# Fitting a minibinder to mouse mitochondrial thioredoxin

How does a small helical protein grip a surface where greasy side chains, bare backbone and acidic groups lie side by side? Covering the greasy parts usually pays, but each polar group stripped of water needs a new partner. That was the problem posed by our target, mouse mitochondrial thioredoxin.

The target sequence: TTFNVQDGPDFQDRVVNSETPVVVDFHAQWCGPCKILGPRLEKMVAKQHGKVVMAKVDIDDHTDLAIEYEVSAVPTVLAIKNGDVVDKFVGIKDEDQLEAFLKKLIG

The starting binder, 63 residues long: SERKRRLLKRIKELGGNPMYEKYLRFKERRREGKLSPKEEKKFEIIERSFEILEEEIERELRR

Backbone model:
């Protein structure tokens, strides 16, 4: 339920047009905190049994997406539902905070 | 000081050194006028990301 965005069309199809809510993890190889958050978020998403999908966006490979979605720092996580950004956070969150974030998104 | 040492230790544990190295490399290139508009945006992201990490660690140390 987690994938790496390959290009713009991939993001359009698998995130924007997704029938399932998507959490989008903007990250970078130089970002140590991203390496902590990413696996933690993946774990929490897996617990939702397919009710949410996780998309990973490397901002070095996809700087245009970071610009388009006004990402000012990494890690940044966007919640996208029906093609719209409905929630956002920046920085590391613990499991309880991530659980709350996901529950709010899923309903 | 002890506070500074704890801050540096936490930055290292969270992998902040590669982020800082990336920041310095981009800063030097920017000073030389070598950043494209896209790279200027990356620099802003790198800089803000490092600032946020520092703020998070400083907040942790105050607790």
């Amino acid at each position: 339920t987690t994938f790496n965005v390959q290009d713009g069309p991939d993001f359009q199809d698998r995130v924007v047009n997704s029938e399932t809510p998507v959490v989008v993890d903007f990250h970078a190889q130089w970002c140590g905190p991203c390496k902590i958050l990413g696996p933690r978020l993946e774990k929490m998403v897996a617990k939702q049994h397919g009710k949410v999908v996780m998309a990973k966006v490397d901002i070095d490979d996809h700087t245009d997406l970071a610009i388009e979605y006004e990402v000012s720092a990494v890690p940044t996580v966007l919640a996208i539902k029906n093609g719209d950004v409905v929630d956002k956070f920046v920085g590391i969150k613990d499991e309880d905070q991530l659980e709350a974030f996901l529950k709010k998104l899923i309903g | 000081s002890e506070r500074k040492r704890r801050l540096l230790k936490r930055i290292k544990e969270l992998g902040g050194n590669p982020m800082y190295e990336k920041y310095l490399r981009f800063k030097e290139r920017r000073r030389e006028g070598k950043l494209s508009p896209k790279e200027e945006k990356k620099f802003e992201i790198i800089e803000r990301s490092f600032e946020i990490l520092e703020e998070e660690i400083e907040r942790e140390l105050r607790r």

Every structure and outcome here was computed rather than measured, with effects on binding judged from predicted complexes.

At the start, binder helix 2 placed Met19 against target Trp30, Cys31 and Pro33, with Lys22 also on the tryptophan. Helix 3 ran from the target's acidic Asp60 and Asp64, past its Ser72 to Val74 loop, to its Pro33. Each trial made substitutions in the best binder so far, the current lead.

## Around the target's Trp30 and Pro33

Trial 1 changed Lys22 to Val. So here's the deal: this variant was predicted to bind better, and it became the current lead. Both side chains rested on target Trp30, while binder Ser49 lost touch with target Ala73. A compact hydrocarbon may have suited the indole ring better than a flexible, charged chain.

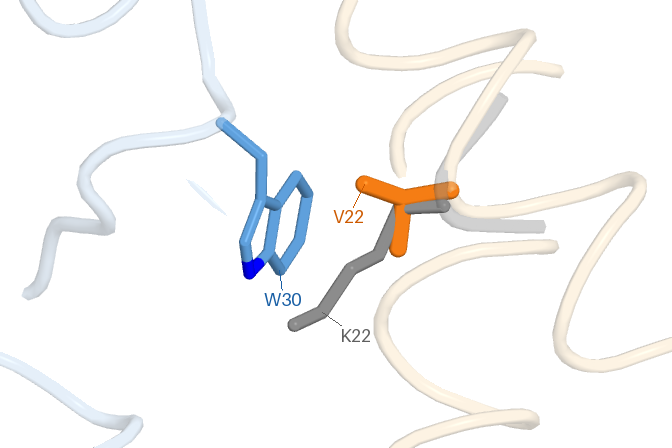
Binder Lys22 to Val beside target Trp30, with the old side chain gray, the new one orange and the target's residues blue. These views use one predicted model apiece and draw its polar contacts as dashes; a bond that most other predictions lack is treated as absent in the text.

Trial 2 changed Leu53 to Ile in helix 3. When this was modeled, the complex was greatly destabilized. Leucine had leaned on target Pro33, but the variant could not be placed reliably. Isoleucine branches closer to the backbone, so shape may have mattered here beyond greasiness.

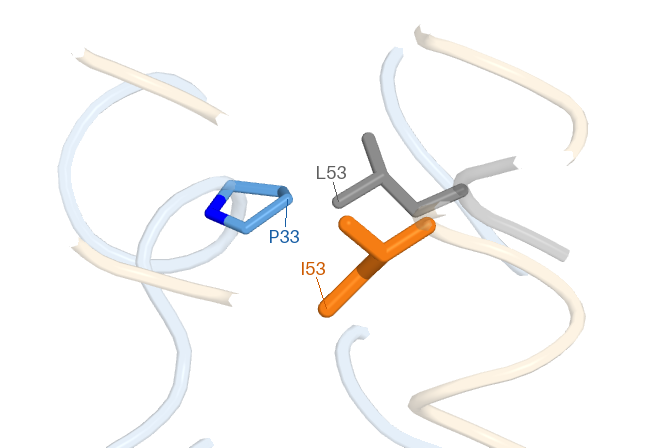
Binder Leu53 to Ile, shown with target Pro33.

## Along helix 3 and its neighbors

Trial 3 combined Met19 to Leu with Ile45 to Ser. The note on this binder read: weaker predicted binding. Met19 had covered target Trp30, Cys31 and Pro33, and Ile45 had met target Ile59, Ser72 and Ala73. The binder now sat differently, and neither replacement held a steady contact. Lost hydrophobic packing was a plausible cause, though either substitution could have been responsible.

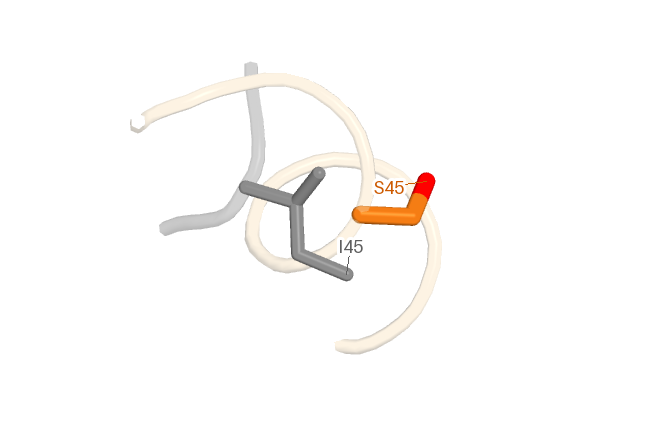
Binder Ile45 to Ser, with the earlier binder superimposed on the variant's pose.

Trial 4 changed Arg48 to Leu, Ser49 to Arg and Glu56 to Lys, all in helix 3. Here the deal was far worse predicted binding, with no trustworthy placement. Arg48 had lain against target Ser72 and Ala73, while Ser49 and Glu56 had hydrogen-bonded to the backbone of target Val74 and Ile92, respectively. Arginine may have been too bulky for the serine's place, but that was not tested alone.

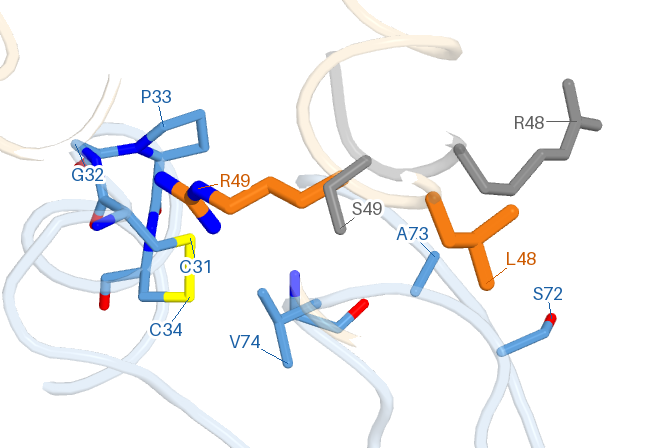
Binder Ser49 to Arg and Arg48 to Leu, overlaid on the earlier pose, with target Cys31 through Cys34 and Ser72 through Pro75.

Trial 5 paired Glu44 to Pro with Leu53 to Ile. The modeled complex was much less stable. Position 44 still grazed target Ser72, and Ile53 reached target Pro33. Elsewhere, binder Met19, Val22 and Lys38 let go of target Pro33, Trp30 and Thr63, respectively. A new salt bridge from Lys41 to target Asp64, and packing of Ser49 and Phe50 against target Trp30, apparently did not compensate. Given trial 2, I suspected the isoleucine.

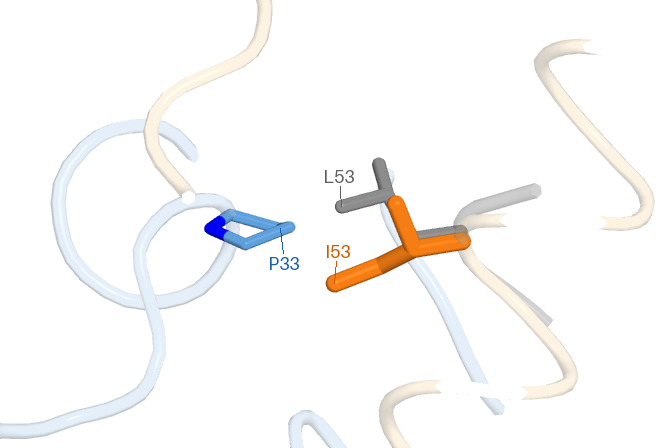
Binder Leu53 to Ile beside target Pro33.

Trial 6 changed Leu14 to Ile in helix 1, with Lys42 to Ile and Arg48 to Ile in helix 3. Together they made predicted binding worse. Leu14 had brushed target Gly32, Pro33 and Ile36, Lys42 had touched target Thr63 and formed a salt bridge with target Asp60, and Arg48 had covered target Ser72 and Ala73. The binder shifted, leaving all the new isoleucines without a steady partner, so the blame could not be divided.

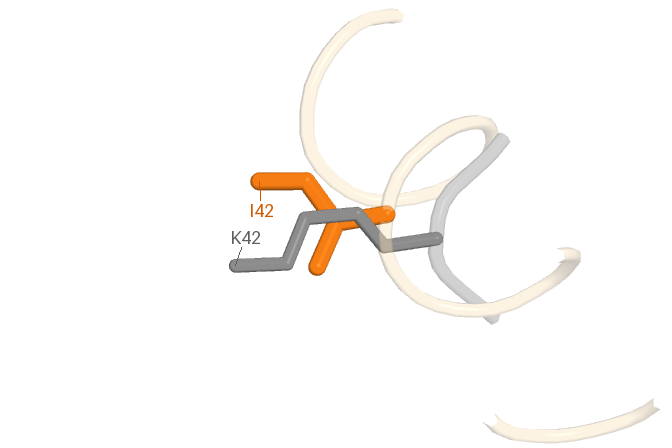
Binder Lys42 to Ile, with the earlier binder laid over the variant's pose.

Trial 7 tried Lys38 to Arg and Leu53 to Lys, far apart on helix 3. The upshot was that it was expected to bind worse. The binder adopted another orientation, and the respective contacts with target Thr63 and Pro33 disappeared. A charged lysine was probably a poor match for proline's nonpolar ring.

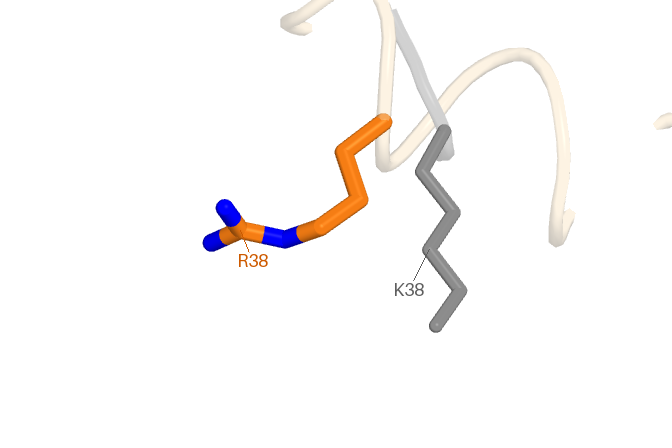
Binder Lys38 to Arg, with the earlier binder aligned to the variant's pose.

Trial 8 combined Lys38 to Arg, Ile46 to Val and Leu53 to Phe. When these were modeled, the complex was destabilized. Arg38 hydrogen-bonded to target Thr63, where lysine had only rested. Val46 and Phe53 kept their predecessors' partners, target Trp30 and Pro33, and Ser49 gained contact with target Trp30 and Ala73. The contacts did not explain the decline.

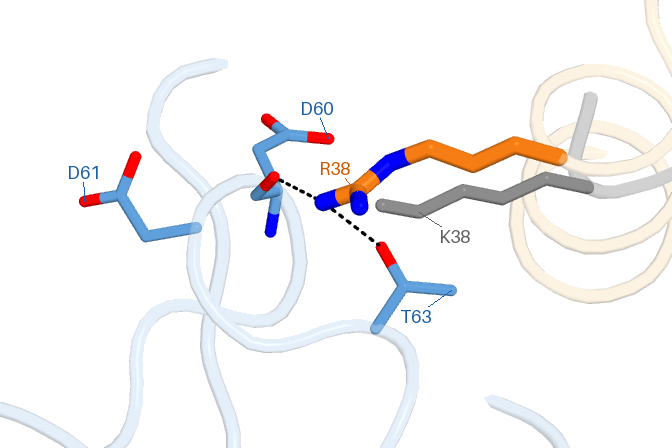
Binder Lys38 to Arg near target Asp60, Asp61 and Thr63.

## The target's Val90 to Ile92 edge

Trial 9 changed Ile52 to Val and Glu56 to Gln, late in helix 3. The verdict for this binder was better predicted binding, and both joined Val22 in the current lead. Ile52 had only skimmed target Ala73 and Val90, whereas Val52 settled against Val90. Gln56 kept the hydrogen bond to target Ile92's backbone and added contact with target Gly91, while Ser49 gained target Trp30 and Ala73. A smaller side chain and a neutral amide may together have let the helix sit closer.

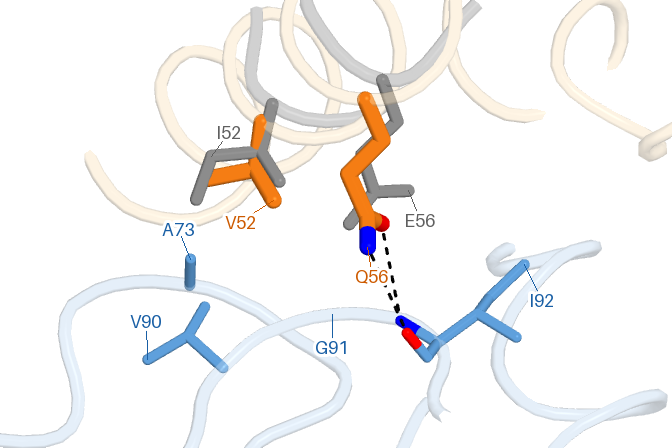
Binder Glu56 to Gln and Ile52 to Val, with target Ala73, Val90, Gly91 and Ile92.

Trial 10 changed Leu14 to Met, Met19 to Asn and Val52 to His. So here's the deal with this trio: predicted binding was far worse. No dependable arrangement emerged. Leu14 had touched target Ile36, Met19 the target's Trp30, Cys31 and Pro33, and Val52 target Val90. Asparagine and histidine probably brought too much polarity to those surfaces.

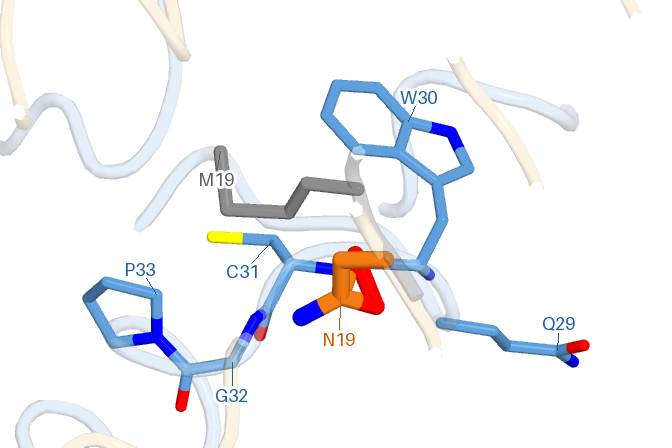
Binder Met19 to Asn beside target Gln29 through Pro33.

## Between the target's Asp60 and Trp30

Trial 11 paired Lys42 to Leu with Glu44 to Pro. The modeled complex was stabilized, and both were carried forward. Leu42 traded lysine's salt bridge with target Asp60 for packing against target Ile59 and Thr63, and binder Lys38 gained a hydrogen bond to that aspartate's backbone. Position 44 still only grazed target Ser72. Proline often strains a helix, yet it was tolerated here. The new packing seemed the likelier benefit, though it was not isolated.

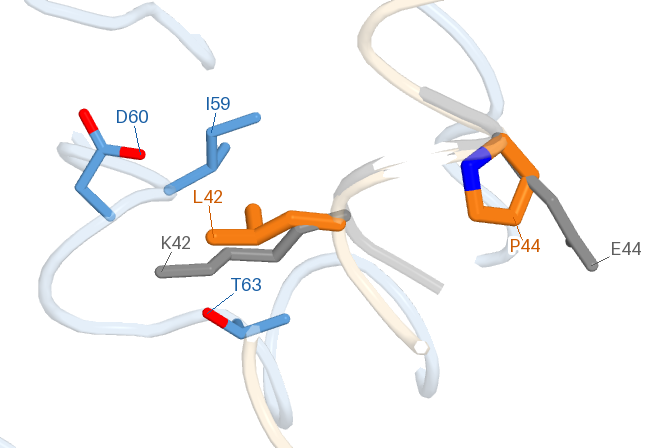
Binder Lys42 to Leu and Glu44 to Pro, with target Ile59, Asp60 and Thr63.

Trial 12 changed Pro18 to Arg and Glu32 to Lys in helix 2, plus Ile46 to Tyr. The set improved predicted binding and entered the current lead. Like isoleucine, Tyr46 lay against target Trp30, but it also hydrogen-bonded to that residue and to target Asp60, as a ring tipped with a hydroxyl can. Binder Gln56 gained packing with target Ile92. Position 18 still only brushed the tryptophan, and position 32 remained without a steady partner.

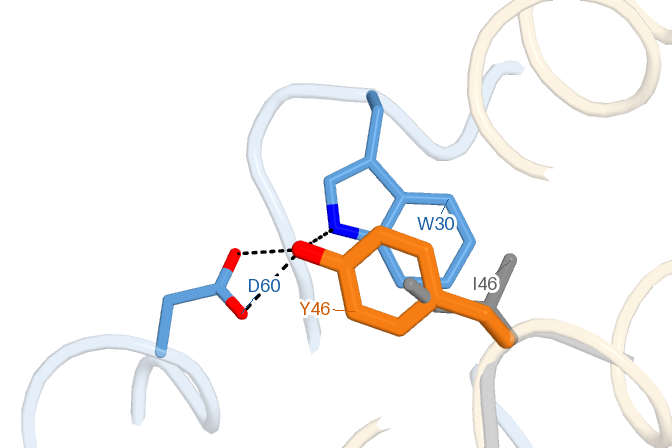
Binder Ile46 to Tyr with target Trp30 and Asp60.

## Across the site, from the target's Ile92 to Trp30

Trial 13 changed Tyr46 to Phe and Gln56 to Glu. The story here was much weaker predicted binding. Phe46 stayed on target Trp30 but lacked tyrosine's hydrogen bonds. Glu56 kept its bond to the target backbone but no longer nestled against target Gly91 and Ile92, and binder Ile45 lost target Ile59. Both the missing hydroxyl and the restored charge may have contributed.

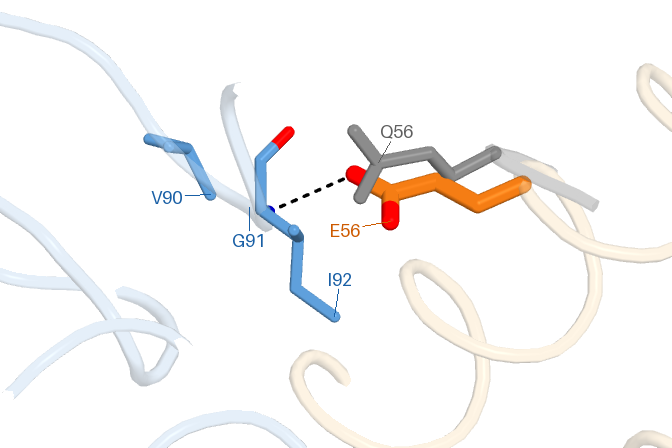
Binder Gln56 to Glu beside target Val90, Gly91 and Ile92.

Trial 14 changed Leu14 to Phe and Lys41 to Arg. When the pair was modeled, the complex was strongly destabilized. Position 14 still met target Ile36 and Ile92, and position 41 still met target Ile67, but Gln56 lost its packing against target Ile92. The larger ring may have crowded that corner, although the contacts hardly accounted for so large a drop.

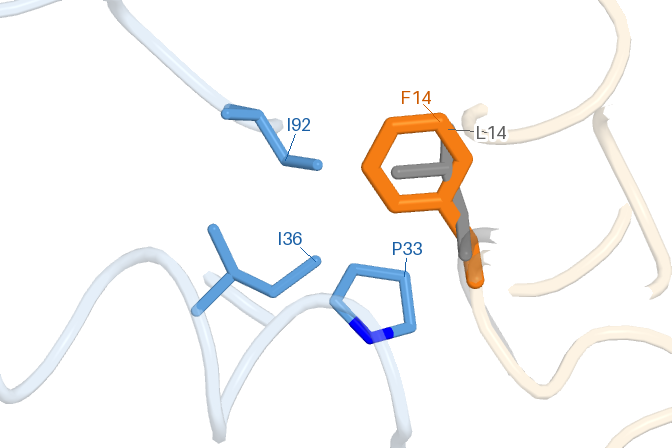
Binder Leu14 to Phe near target Pro33, Ile36 and Ile92.

Trial 15 changed Tyr46 to Ile alone. The note on this binder read: predicted to bind worse. Contact with target Trp30 survived, but the hydrogen bonds to it and to target Asp60 were gone, which suggested that they had been useful.

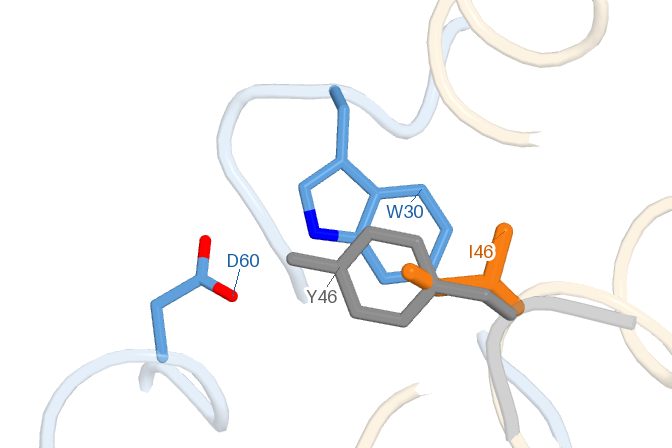
Binder Tyr46 to Ile with target Trp30 and Asp60.

Trial 16 combined Tyr46 to Ile with Arg3 to Phe in helix 1 and Glu47 to Lys in helix 3. So here's the deal: this variant was predicted to bind better, and it became the current lead. Ile46 again kept target Trp30 without the hydrogen bonds, and Gln56 lost its packing against target Ile92. Positions 3 and 47 had no lasting target contact before or after. Together those substitutions apparently outweighed losing the tyrosine, for reasons the contacts did not reveal.

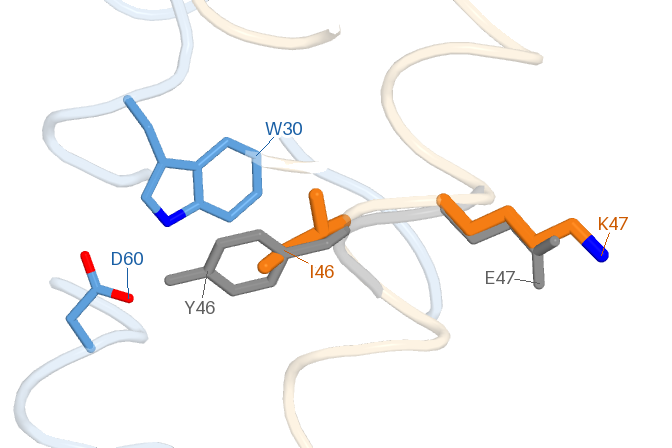
Binder Tyr46 to Ile and Glu47 to Lys, with target Trp30 and Asp60.

## The whole interface

The trial 16 design was the best overall, predicted to bind far better than the start. It carried Phe3, Arg18, Val22, Lys32, Leu42, Pro44, Lys47, Val52 and Gln56.

Its sequence: SEFKRRLLKRIKELGGNRMYEVYLRFKERRRKGKLSPKEEKLFPIIKRSFEVLEEQIERELRR

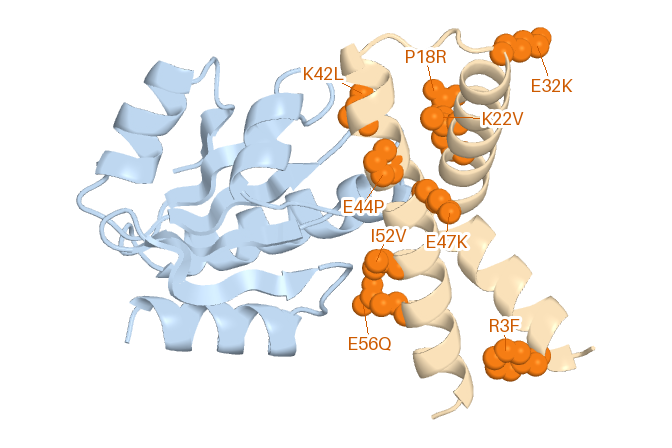
The final complex, with the target pale blue, the binder pale orange and side chains that differ from the start as orange spheres.

So what did this target want? The predictions favored a nonpolar center: binder Met19, Val22 and Ile46 around target Trp30, Leu42 and Ile45 on target Ile59, Val52 on target Val90, and Leu53 on target Pro33. At position 46, tyrosine beat isoleucine in the direct comparison, although the best design did without it.

Around that center, they favored small Ser49 and neutral Gln56, hydrogen-bonded to the backbone of target Val74 and Ile92. Long, basic side chains remained at the rim, with Lys38 and Lys41 by target Asp60 and Asp64, and Arg48 over target Ser72 and Ala73.

They disfavored replacing Leu53, even with its isomer isoleucine. Designs with polar residues at binder positions 19, 45 or 52, or extra bulk at 14 or 49, also had weaker predicted binding, but those warnings were less certain because the substitutions came in groups.